Engineer: The target is a STAS/SEC14 domain-containing protein from Pontiella, possibly just one domain of it. The site is a mostly helical surface with an adjoining loop.

Target sequence: MPVFKYRLVFEDRGFYLYAHLTGEDSFAASLSYWNEIADKVRELDYRKVLVHEDLMGETDEAEIFDIMMDILPSSTGIQVAFFDENQTNAEINEFGHLIATNRGADIRIFQSLDDARNWIEQTD

Starting minibinder, 63 residues: KRLPLKELVEHIFESIKGDADKAISLVDNGSGEAEKESDAALASIPASEKDIIQIIKARKAEQ

Predicted structure:
Amino acid sequence: MPVFKYRLVFEDRGFYLYAHLTGEDSFAASLSYWNEIADKVRELDYRKVLVHEDLMGETDEAEIFDIMMDILPSSTGIQVAFFDENQTNAEINEFGHLIATNRGADIRIFQSLDDARNWIEQTD
Amino acid sequence: KRLPLKELVEHIFESIKGDADKAISLVDNGSGEAEKESDAALASIPASEKDIIQIIKARKAEQ
Repeated sequence: MPVFKYRLVFEDRGFYLYAHLTGEDSFAASLSYWNEIADKVRELDYRKVLVHEDLMGETDEAEIFDIMMDILPSSTGIQVAFFDENQTNAEINEFGHLIATNRGADIRIFQSLDDARNWIEQTD
Repeated sequence: KRLPLKELVEHIFESIKGDADKAISLVDNGSGEAEKESDAALASIPASEKDIIQIIKARKAEQ
């Protein structure tokens, strides 16, 4: 039985993973779904993921810091395009982005799904 | 959700087992003499944790 009230749906895009999150977020949910995403990317032997969040709920900066510190080791070698439908999350997402990029993560935040898709679909 | 800067700094330093009391003084001081103590506290932060400095500076610039 799921402990969380989020829905995570994966779509294999051929050389990158698409991950779509809907429902309710929380500190524990974030730890769970970021680890699920990392596991799936590695299962497919991919190096790229487009994370599309459409979640409700609030997290504070302390929770974001703890989430980032927990998940960053598993992000090694994965390029992340990130888009969040909820504009009220912009500040907290930029805070998490600052922590992640200062510690070497390859993540970019986009203002639209199309921009995120265009970037992650670029060939090397 | 944003936290008061003092709470955020305390949390971060507790998590990395740093000197939270010195880090909090960076938030609370506002004069030029306190600036010298702030510089010393900032210099004590390990290189691997320099994002903390960026956070403090960004929040102070908003004041």

What does the site offer?

Analyst: The target's loop runs through E58, T59 and D60. Its helices carry acidic E61, D66 and E91, nonpolar A62, F65, M69, I92, F95, L98 and I99, polar N102 and basic R103. The structures, and whether an edit strengthens, weakens or maintains binding, are computed rather than measured. Each trial is compared with the best design so far, the baseline. At first that is the starting binder, which has no reliable placement on the target.

Engineer: Trial 1 makes the binder edits R2K, L8V and H11R. What happens?

Analyst: Predicted binding is reduced. The binder's opening loop keeps its charge, while helix 1 gets a smaller nonpolar side chain and a long basic one. Neither version docks reliably, so contacts cannot explain the loss.

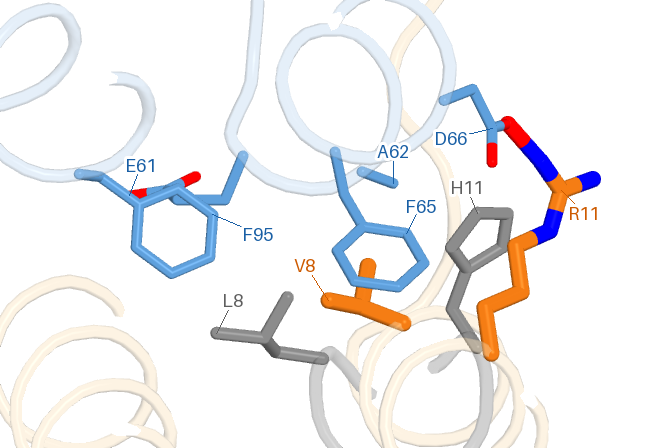
H11R and L8V, with old side chains gray, new ones orange, and target E61, A62, F65, D66 and F95 blue. Only one of the repeated predictions is pictured each time, with dashes for its possible hydrogen bonds; the text follows the consensus of the predictions, so the two can differ.

Engineer: And L8M alone, in trial 2?

Analyst: It is expected to hurt. Branched leucine may suit this spot in helix 1 better than flexible methionine, but there is no dependable interface to inspect.

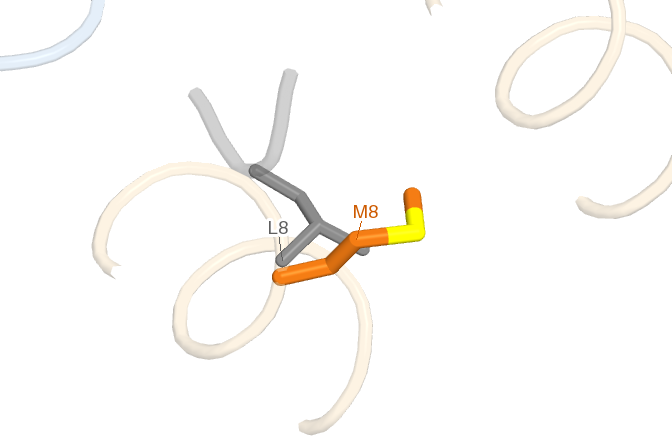
L8M, with no target residue close enough to draw.

Engineer: Trial 3 combines L3R, L8R and H11Y.

Analyst: Predicted binding is reduced. Leucines in the loop and helix 1 become charged, and histidine gives way to a larger ring. The placement stays uncertain, and no single edit can be blamed.

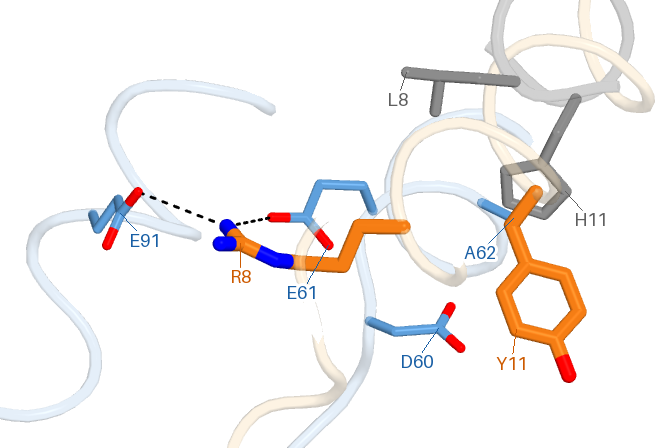
H11Y and L8R with target D60, E61, A62 and E91.

Engineer: What about R2M, L3P and L8D in trial 4?

Analyst: The set is expected to hurt. The loop loses a positive charge and stiffens, and helix 1 gains an aspartate, which generally favors helices less than leucine. No reliable contacts show which matters.

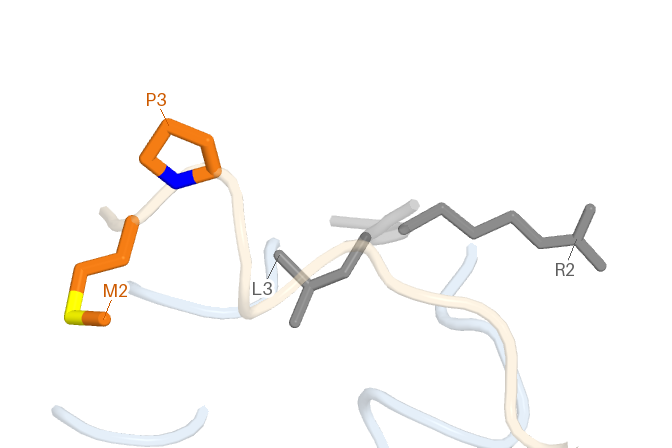
Close-up of binder edits L3P and R2M.

Engineer: Trial 5 is just L3E.

Analyst: Predicted binding is reduced. An acid in the binder's loop might suit this acid-rich site poorly, though without a settled pose that is conjecture.

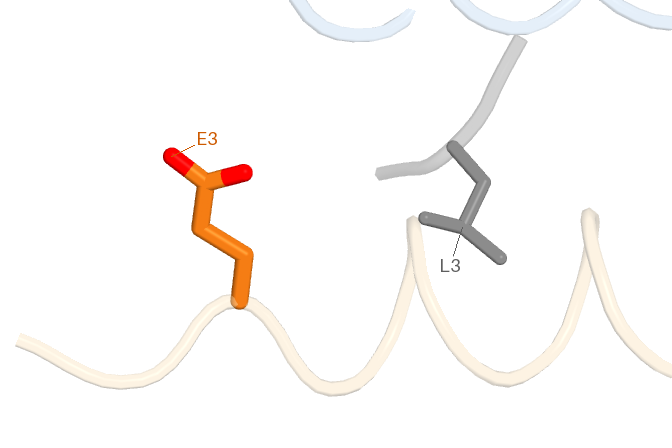
Close-up of L3E on the binder.

Engineer: How do L8Q, D51N and Q54E fare in trial 6?

Analyst: They are expected to hurt. Position 8 turns polar, and a negative charge moves about a turn along helix 2. The docking is still too uncertain to supply a reason.

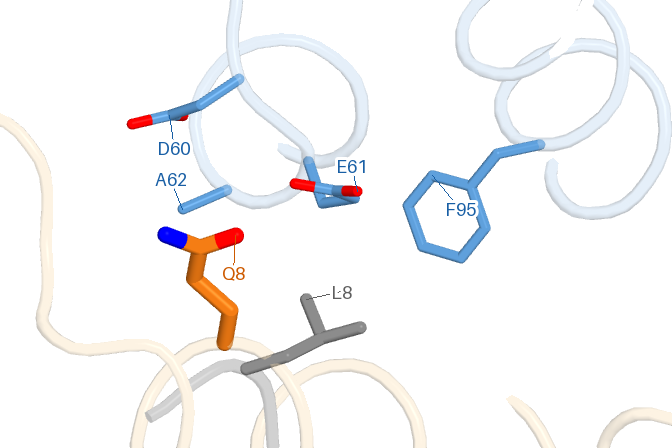
L8Q with target D60, E61, A62 and F95.

Engineer: Trial 7 brings K1H, S15V and I16M.

Analyst: Predicted binding is reduced. These alter the chain's tip and helix 1, with no trustworthy contacts before or after. The starting design remains the baseline.

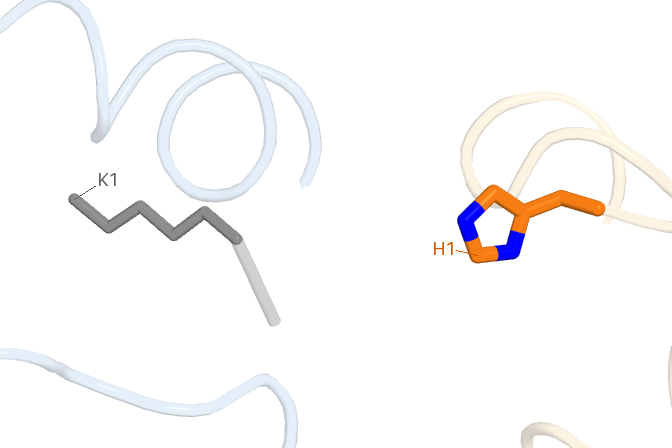
Close-up of binder edit K1H.

Engineer: And R2K, L3T and H11P in trial 8?

Analyst: That combination is expected to hurt. Proline may disrupt helix 1, but the loop edits could also contribute, and the pose remains unresolved.

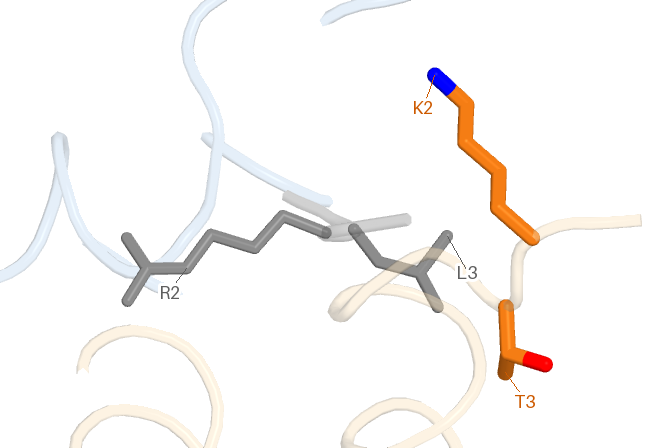
L3T and R2K in close-up.

Engineer: Trial 9 is D21E.

Analyst: Predicted binding is greatly improved, and D21E enters the baseline. The binder now takes a well-defined position on the target. Yet its E21, in helix 1, makes no lasting contact there, so contacts do not explain the gain. Glutamate keeps the charge and favors helices more than aspartate, so it may steady the binder's fold.

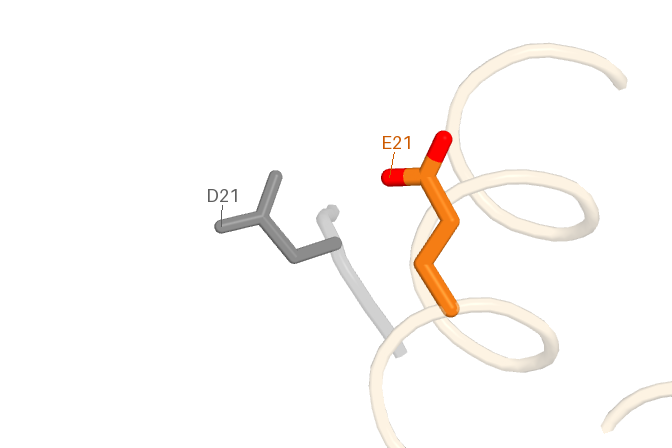
D21E, with no target residue near enough to show.

Engineer: What do R2Q, H11F and S15A do in trial 10?

Analyst: They are expected to hurt badly. In the baseline, binder R2 lies against target E61 and forms a salt bridge with E91. Binder H11 rests on target A62 and F65 and hydrogen-bonds to D66 and the A62 backbone, while binder S15 also meets F65. The variant has no reliable pose. Glutamine lacks the charge and phenylalanine cannot make those hydrogen bonds, which are plausible causes, though the edits are not separated.

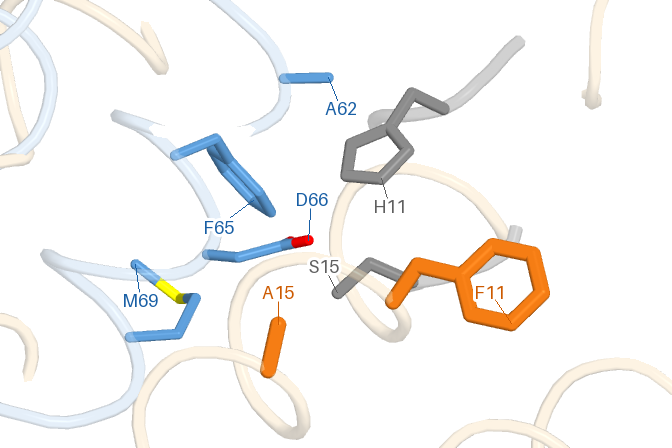
H11F and S15A with target A62, F65, D66 and M69.

Engineer: Trial 11 makes D51A, I53K and I55T, all in helix 2.

Analyst: Predicted binding is sharply reduced. Binder D51 sits against target L98 and I99, hydrogen-bonds to N102 and forms a salt bridge with R103. Binder I55 leans on target F95, whereas binder I53 has no persistent target contact. Alanine cannot make those polar links and threonine offers less nonpolar surface, which may be why the defined placement disappears.

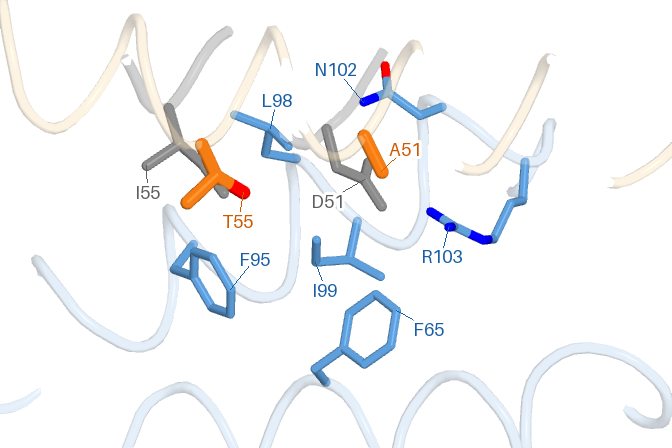
D51A and I55T with target F65, F95, L98, I99, N102 and R103.

Engineer: How about I12V, S15I and D51R in trial 12?

Analyst: This set is expected to hurt a great deal. Binder I12 and S15 both touch target F65, and the edits shrink one and enlarge the other. D51R puts a positive charge where an acid pairs with target R103. Poor fit or repulsion could account for the pose becoming uncertain.

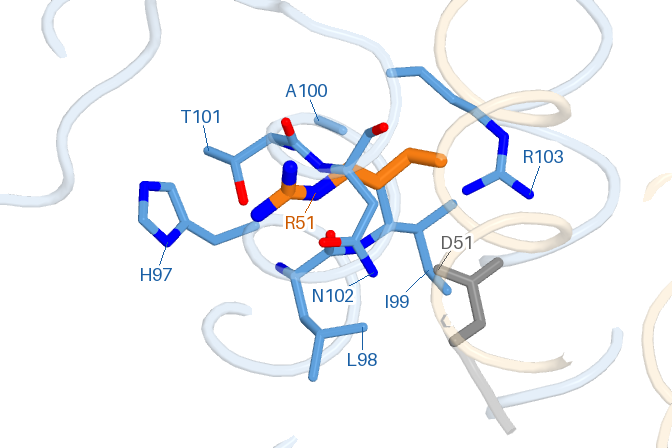
D51R with target residues including L98, I99, N102 and R103.

Engineer: Trial 13 is S38V by itself.

Analyst: Predicted binding is greatly reduced. Binder S38, in helix 2, has no stable contact with the target, yet the variant no longer docks reliably. The cause may be indirect, as the contacts offer no explanation.

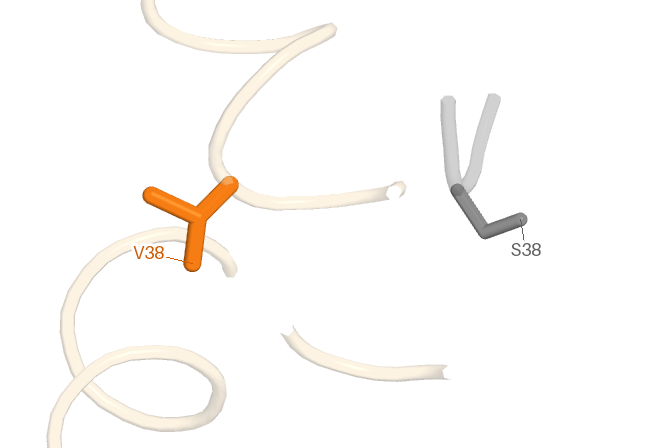
Close-up of S38V on the binder.

Engineer: Trial 14 combines G32D, K50A and I52L.

Analyst: The set is expected to help greatly, and all three helix 2 edits join the baseline. Binder K50 rests against target N102, which A50 only grazes, and positions 32 and 52 make no sustained target contact before or after. Each replacement generally favors a helix more than the residue it replaces, so a steadier helix is possible, but no edit earns the credit alone.

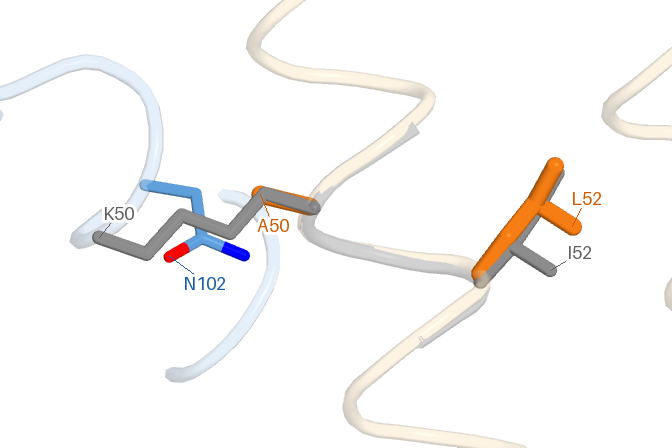
K50A and I52L with target N102.

Engineer: What comes of R2H, L3T and L8M in trial 15?

Analyst: Predicted binding is strongly reduced. Binder R2, L3 and L8 all press against target E61. L3 also meets target D60 and A62, and its backbone hydrogen-bonds to E61, while L8 reaches target F95. The variant has no settled placement, perhaps because reshaping these side chains loosens the fit around E61.

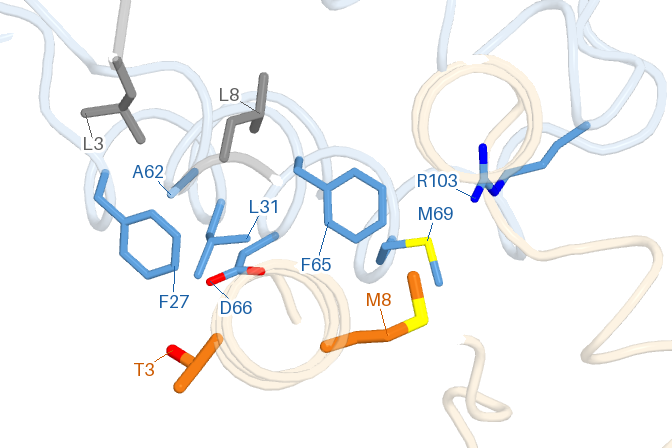
L3T and L8M with target residues including A62, F65, D66 and M69.

Engineer: And I12Y, A50T and D51H in trial 16?

Analyst: They are expected to hurt severely, and the docking becomes unreliable. Tyrosine may crowd target F65 where binder I12 fits, and histidine lacks the negative charge that pairs binder D51 with target R103. Binder A50 only brushes target N102, though threonine there could affect the helix.

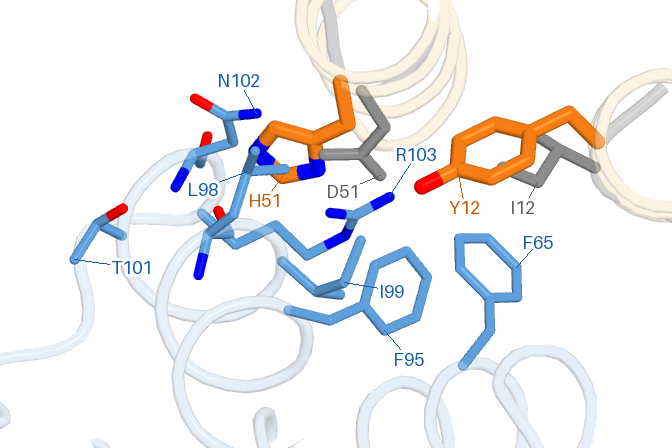
D51H and I12Y with target residues including F65, F95, N102 and R103.

Engineer: Trial 17 makes E35T, S38V and E49I.

Analyst: Predicted binding is improved, and all three are kept. None of these helix 2 positions holds a target contact in either version, so contacts leave the gain unexplained. S38V alone is expected to hurt badly on the earlier baseline, so either its effect depends on its surroundings or the accompanying edits outweigh it.

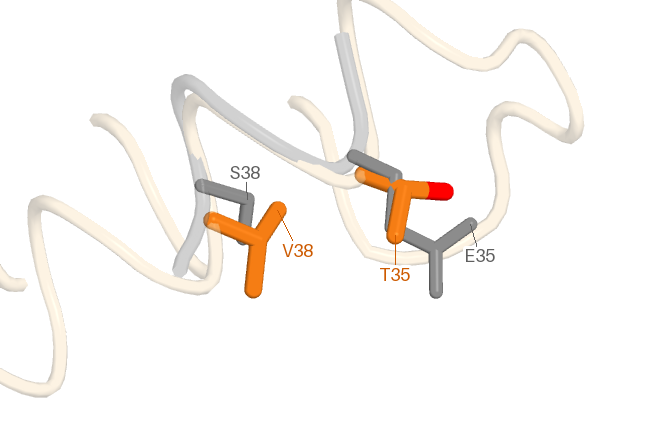
E35T and S38V in close-up.

Engineer: Which design is best overall?

Analyst: The one from trial 17, carrying D21E, G32D, E35T, S38V, E49I, K50A and I52L. Its predicted binding is greatly improved over the start, and its interface is modelled with confidence.

Final sequence: KRLPLKELVEHIFESIKGDAEKAISLVDNGSDEATKEVDAALASIPASIADLIQIIKARKAEQ

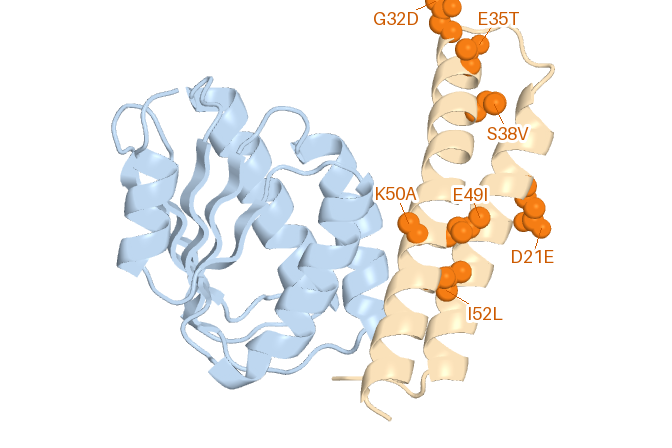
The whole final complex, with the target pale blue, the binder pale orange and side chains that differ from the start as orange spheres.

Engineer: So what does this target want from a binder?

Analyst: The predictions favor a loop and two helices sharing the interface. In the loop, the backbone of binder K1 hydrogen-bonds to the backbones of target T59 and E61, basic R2 pairs with target E91, and nonpolar L3 covers target D60 to A62. In helix 1, they favor leucine at 8 against target E61 and F95, hydrogen-bonding H11 at target A62 and D66, and nonpolar I12 with small S15 against target F65.

In helix 2, they favor an acid at 51 facing target N102 and R103, and nonpolar I55 on target F95. Binder A47 and S48 also meet target R103, binder Q54 hydrogen-bonds to target N102, and binder R59 pairs with target E61. Binder E62 lies near the like-charged target E91, a possible weakness that is untested.

Most of these preferences are inferred from contacts and grouped edits. With that caution, the predictions favor avoiding charge loss or reversal at binder position 51, resized side chains around target F65, and replacement of binder L3, L8 or H11. They favor keeping that contact face intact and seeking gains at positions with little or no target contact, where an edit can still be expected to hurt.